We begin with a nanobody sitting against a small, helical peptide synthase sequence from Pseudomonadota, holding it mainly through CDR2 and CDR3. Every structure and outcome here comes from prediction, and none has been tested experimentally.

Here is the target: MKDKIKKIYSEELNYPALSEQDDFYDVGGHSLIMTKIRKRFISELNLNVPIDSLFRYLTVESLYNHIK

And here is the starting design: QVQLQQSGGGLVQAGGSLRLSCAASGRTFSSYDLGWFRQAPGKEREFVGGIILRDDYTTYADSVRGRFTISRDDAKATVYLQMNSLKPEDTAVYYCATRLPGKTMDTPEGYGIWGQGTQVTVSS

The predicted pose of the binder on its target:
Amino acid sequence: MKDKIKKIYSEELNYPALSEQDDFYDVGGHSLIMTKIRKRFISELNLNVPIDSLFRYLTVESLYNHIK
Amino acid sequence: QVQLQQSGGGLVQAGGSLRLSCAASGRTFSSYDLGWFRQAPGKEREFVGGIILRDDYTTYADSVRGRFTISRDDAKATVYLQMNSLKPEDTAVYYCATRLPGKTMDTPEGYGIWGQGTQVTVSS
Repeated sequence: MKDKIKKIYSEELNYPALSEQDDFYDVGGHSLIMTKIRKRFISELNLNVPIDSLFRYLTVESLYNHIK
Repeated sequence: QVQLQQSGGGLVQAGGSLRLSCAASGRTFSSYDLGWFRQAPGKEREFVGGIILRDDYTTYADSVRGRFTISRDDAKATVYLQMNSLKPEDTAVYYCATRLPGKTMDTPEGYGIWGQGTQVTVSS
């Protein structure tokens, strides 16, 4: 699960070296990218995470710990 | 180095409104994320709401959603907390703070620089 989440983040951010501890905004994130990430969570992972959770938990690690 | 100067606050009757201000001194106002917290006597600081300035995204604790609004004035390097429909339970010292990179928005441990606090008292 966590590896699949990180893959989606790294692809949408166009940042292959993304770590689980990287802050979404520090590596070039913005709201449009977050919307695309959420759509892929739904379509690829069957995860219906509220968009507000993605904005509150701005690292892959913190988001995963919230939803697991 | 950034410093946060808070203003506003005071005594208001239940149902009333107040606007708190959090003015940043420093170069890079728009690169900060700010959170608002409050602390009632004998309680821990609790999250009220936050703003991601780079993306103009706001989020709120459930207890204040629909009553409180966060806004900004970039020319004054200031973030505001508009508090409407105030209740006695909203009585607390309110703090603004800057979020540390990589930290969650809704916990005090995720924040590095804190304003001095502003008392809000809501009488019944």

With both chains numbered sequentially, CDR2 covers the target's Y25, D26, H30, S31, D52 and F55. CDR3 reaches the target's D23, R56 and Y57, and the framework also meets that arginine.

The first trial is D33S/D55V/T104D. Against the starting design, it is predicted to bind more weakly, with no reliable pose. The binder's D33, in CDR1, has no steady contact, and T104, in CDR3, rests on the target's Y57. D55, in CDR2, hydrogen-bonds to the target's Y25 and S31, which valine cannot do, but any of the mutations could contribute.

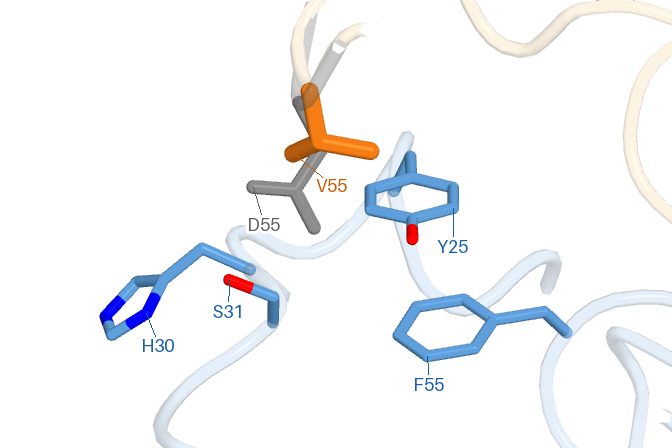
D55V beside the target's Y25, H30, S31 and F55, with the old side chain gray, the new one orange and the target's residues blue. Only one of the repeated predictions is pictured each time, with dashes for its possible hydrogen bonds; the description keeps to bonds found in a majority of the models.

Next comes D55M/G102K/M105W, which is expected to weaken binding greatly. The pose becomes uncertain. Besides D55's bonds, this puts two CDR3 backbone hydrogen bonds at risk: G102 to the target's D23, and M105 to the target's R56. Larger side chains may disturb that loop.

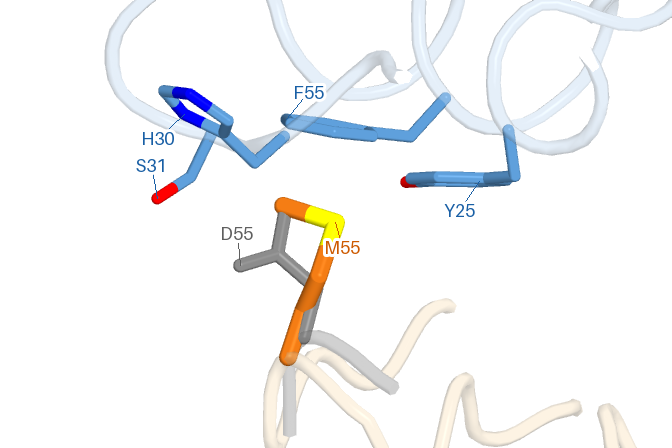
D55M with the target's Y25, H30, S31 and F55.

Prediction places R54G far below the starting design, without a settled pose. This CDR2 arginine lies against the target's Y25 and forms a salt bridge with its D26. Glycine offers neither contact and may loosen the loop too.

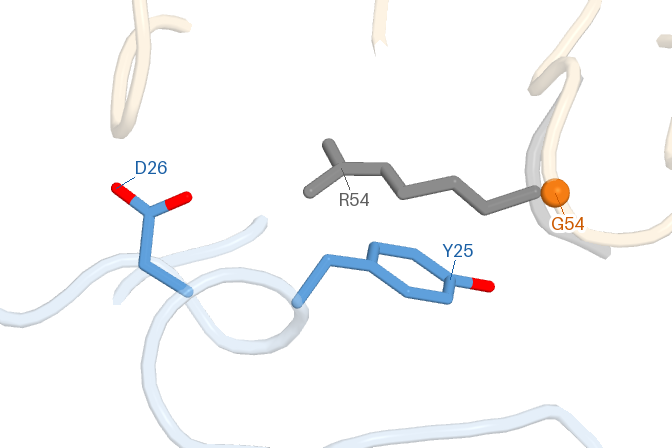
R54G, laid onto the earlier pose, with the target's Y25 and D26.

Now, D55V alone versus the starting design: predicted binding is much weaker, and no dependable pose emerges. Aspartate fits against the target's Y25, H30 and S31, bonding to both the side chain and backbone of S31. Valine presumably leaves those polar groups unsatisfied. The contacts don't explain why the first trial, which includes this mutation, loses less.

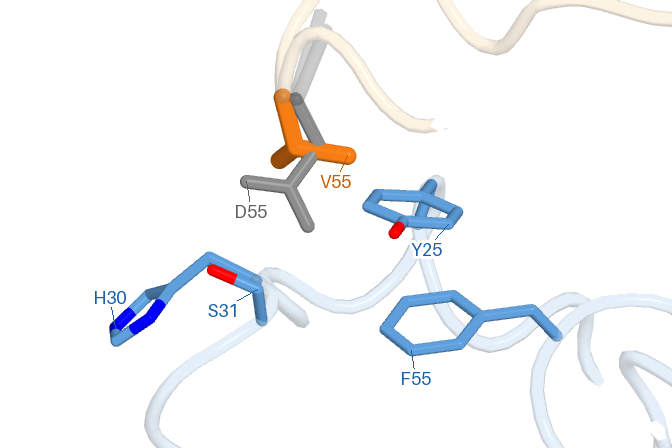
D55V, laid onto the earlier pose, with the target's Y25, H30, S31 and F55.

D106S is expected to weaken binding, and its pose is unresolved. In CDR3, D106 both packs against the target's R56 and pairs with its charge. Serine, small and neutral, probably does neither job.

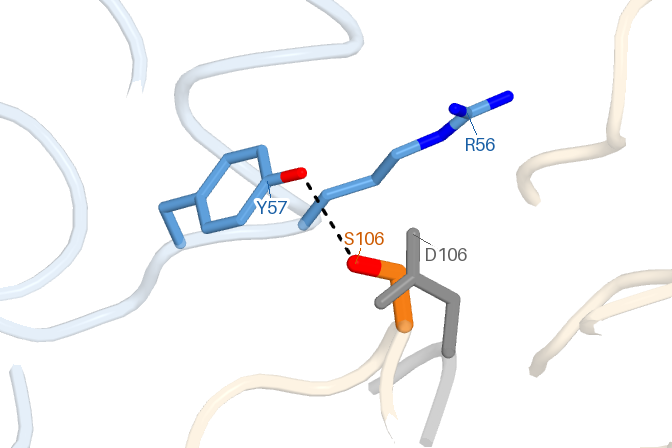
D106S with the target's R56 and Y57.

The modelling puts D55V/T58A/T104P far below the starting design, with no clear placement. The binder's T58 has no steady contact, and proline may constrain CDR3 where it meets the target's Y57. But we have already seen D55V produce a drop like this alone.

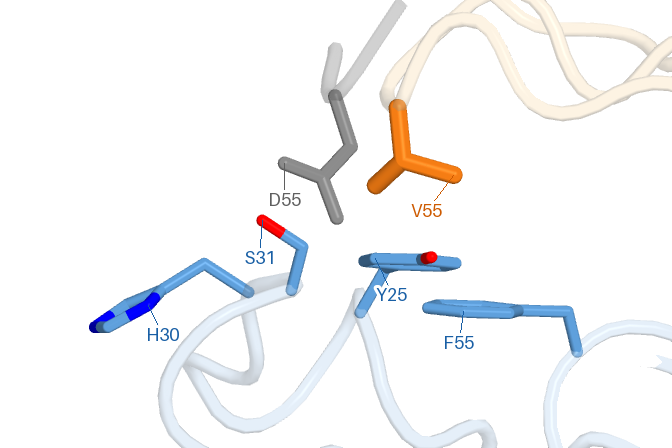
D55V with the target's Y25, H30, S31 and F55.

So, I52V/R99Y versus the starting design: much weaker predicted binding, and no trustworthy pose. I52, in CDR2, packs against the target's Y25 and F55, while R99, in CDR3, forms a salt bridge with the target's D23. We shorten a hydrophobic contact and remove a charge together, so we cannot separate their costs.

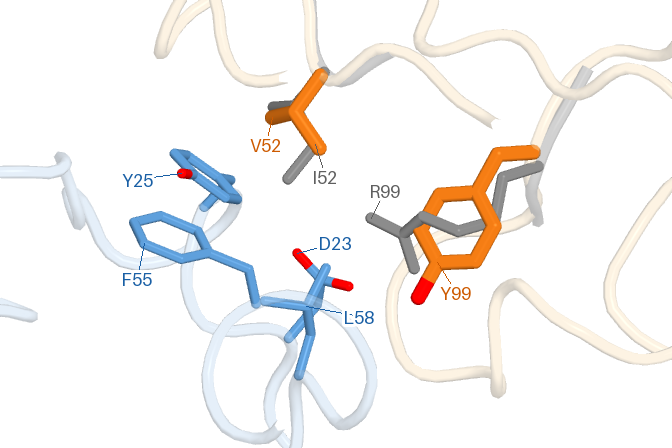
I52V/R99Y, laid onto the earlier pose, with the target's D23, Y25, F55 and L58.

The expectation for D55E/P101I is a large loss of binding. Its placement is uncertain. P101, in CDR3, only grazes the target's D23 and D26. Glutamate keeps D55's charge but adds a carbon, perhaps overshooting the hydrogen bonds, though losing the proline could also matter.

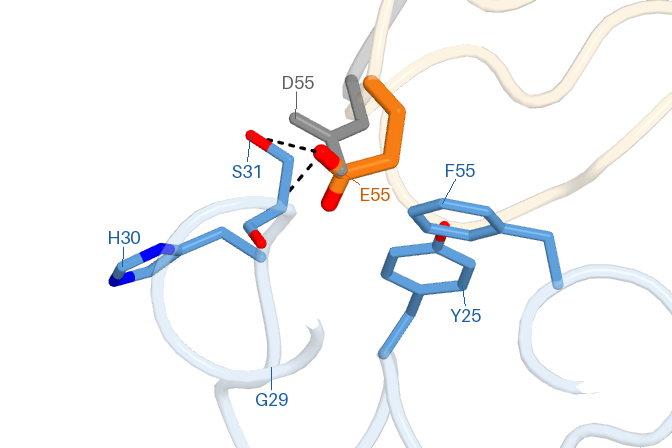
D55E with the target's Y25, G29, H30, S31 and F55.

P101V/G102W/D106E comes out below the starting design in prediction, lacking a firm pose. Tryptophan replaces the glycine whose backbone bonds to the target's D23, and the acid facing the target's R56 grows longer. With the proline gone as well, CDR3 may change shape.

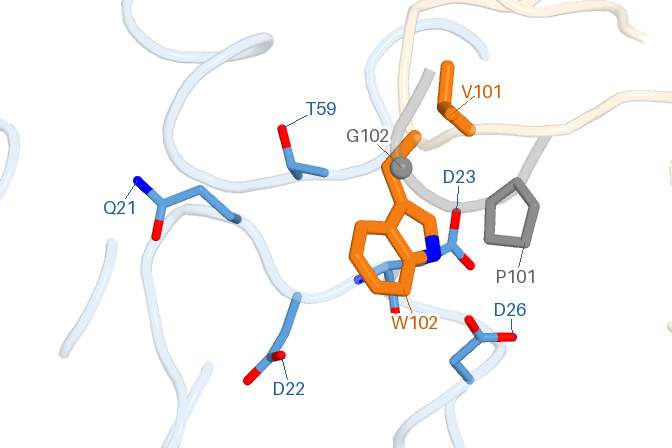
G102W and P101V, laid onto the earlier pose, with the target's Q21, D22, D23, D26 and T59.

Now K103G/T104V versus the starting design: it is predicted to bind much more tightly. In CDR3, K103 has no steady contact, and the glycine just brushes the target's R56. Valine packs on the target's Y57 as threonine does, with a methyl replacing the hydroxyl. That may suit the aromatic ring, or removing lysine may help near the positive arginine. We carry both forward as the best design so far.

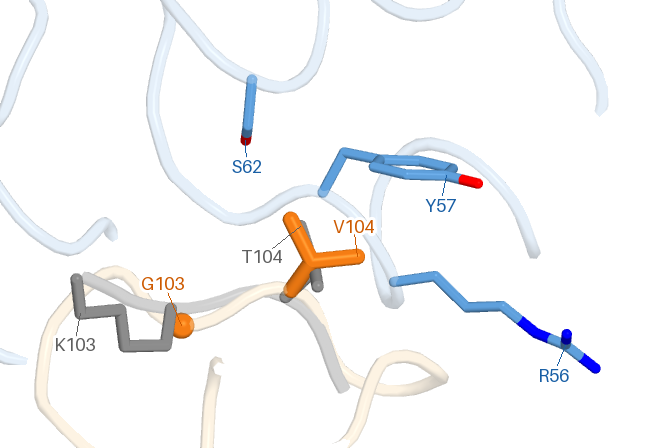
T104V and K103G with the target's R56, Y57 and S62.

On that background, D106V is expected to strengthen binding. The salt bridge to the target's R56 gives way to packing against the same residue, and the framework's F47 loses its contact there. Arginine has a hydrocarbon stem, which valine may cover better than serine could, although serine was tried on the earlier background. We keep D106V.

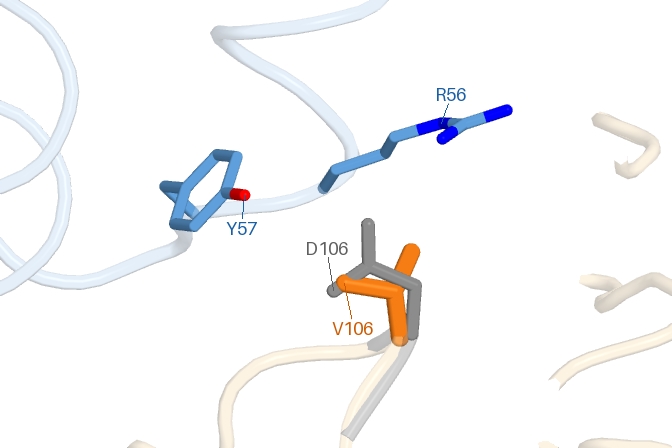
D106V with the target's R56 and Y57.

Prediction places D55E/Y57S/G102R far below the best design so far, with no convincing pose. The binder's Y57, in CDR2, hydrogen-bonds to the target's D52 and packs on its F55, and serine is probably too short for that. D55 and G102 also change, so the cause remains open.

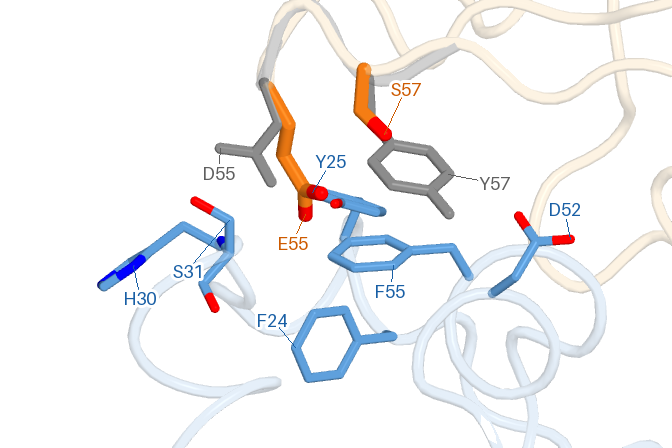
D55E and Y57S, laid onto the earlier pose, with the target's F24, Y25, H30, S31, D52 and F55.

Next, P101H versus the best design so far: they are predicted to bind about equally. Where proline makes only glancing contact, histidine packs on the target's D26 and hydrogen-bonds to it. The contacts don't explain why this brings no gain, and proline stays.

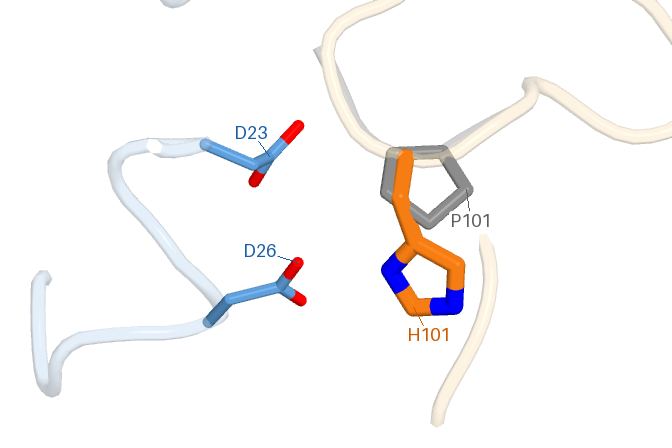
P101H with the target's D23 and D26.

D55S is expected to weaken binding sharply. Serine keeps the hydrogen bond and packing with the target's Y25, but loses H30 and S31. Being polar is apparently insufficient here. Aspartate seems to have the reach and geometry to engage the whole site.

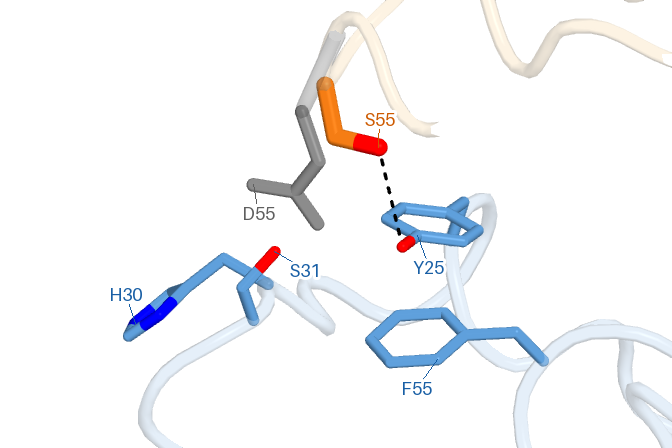
D55S with the target's Y25, H30, S31 and F55.

The modelling puts T28D/D33S/R54M above the best design so far. Neither CDR1 position contacts the target steadily, before or after. By now R54 packs on the target's Y25 without its original salt bridge, and methionine preserves that packing. Set beside glycine, this suggests that a long side chain matters more than its charge. No single mutation can take the credit, and we keep all three.

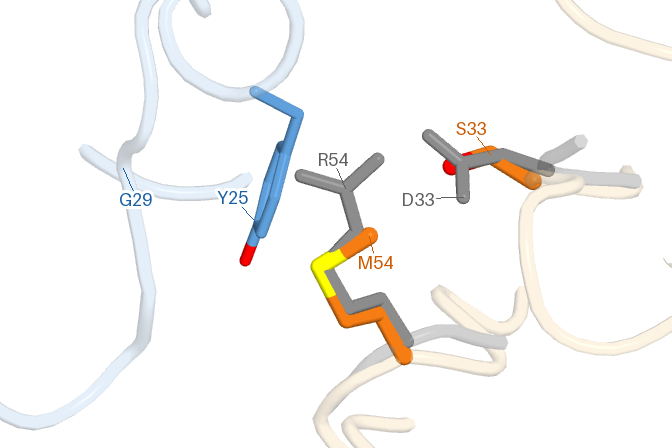
R54M and D33S with the target's Y25 and G29.

So, L100V/P101E versus the best design so far: predicted binding is much weaker. Both CDR3 positions lose their light contact with the target's acidic patch, and the pose shifts. Glutamate may be repelled by the target's D23 and D26, though the shorter valine could contribute.

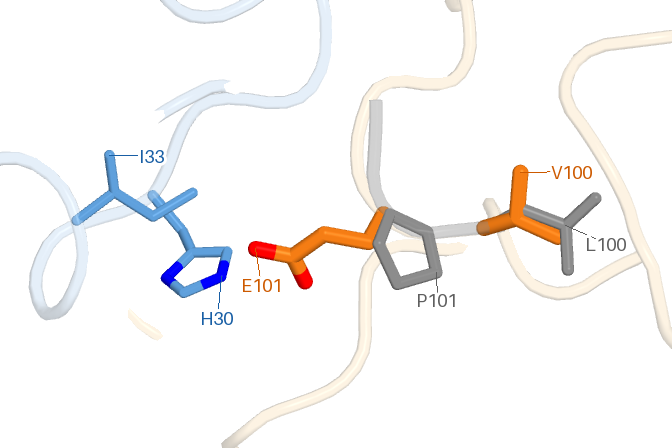
P101E and L100V, with the old binder laid onto the new pose, beside the target's H30 and I33.

The best design overall therefore carries T28D/D33S/R54M/K103G/T104V/D106V. It is predicted to bind far better than the start, with a confidently modelled interface.

Here is its sequence: QVQLQQSGGGLVQAGGSLRLSCAASGRDFSSYSLGWFRQAPGKEREFVGGIILMDDYTTYADSVRGRFTISRDDAKATVYLQMNSLKPEDTAVYYCATRLPGGVMVTPEGYGIWGQGTQVTVSS

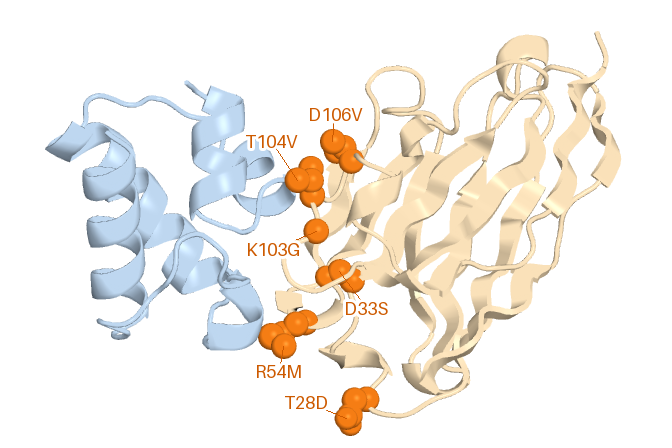
The final complex, with the target pale blue, the binder pale orange and the side chains that differ from the start as orange spheres.

What does this target want? In CDR2, the predictions favor aspartate at 55 for the target's Y25, H30 and S31, and a long side chain at 54 against Y25. They also favor retaining the binder's I52 and Y57 on the target's F55, with that tyrosine and T59 bonding to the target's D52, although none of these is tested alone.

In CDR3, the favored design keeps R99 and the G102 backbone on the target's D23, and the M105 backbone on the target's R56. It has glycine at 103, with valines at 104 and 106 against the target's Y57 and R56, so a charged target residue need not have a charged partner. The predictions argue against replacing D55, glycine at 54 and serine at 106. More tentatively, since these come in combinations, they discourage bulk at 102 and an acid at 101.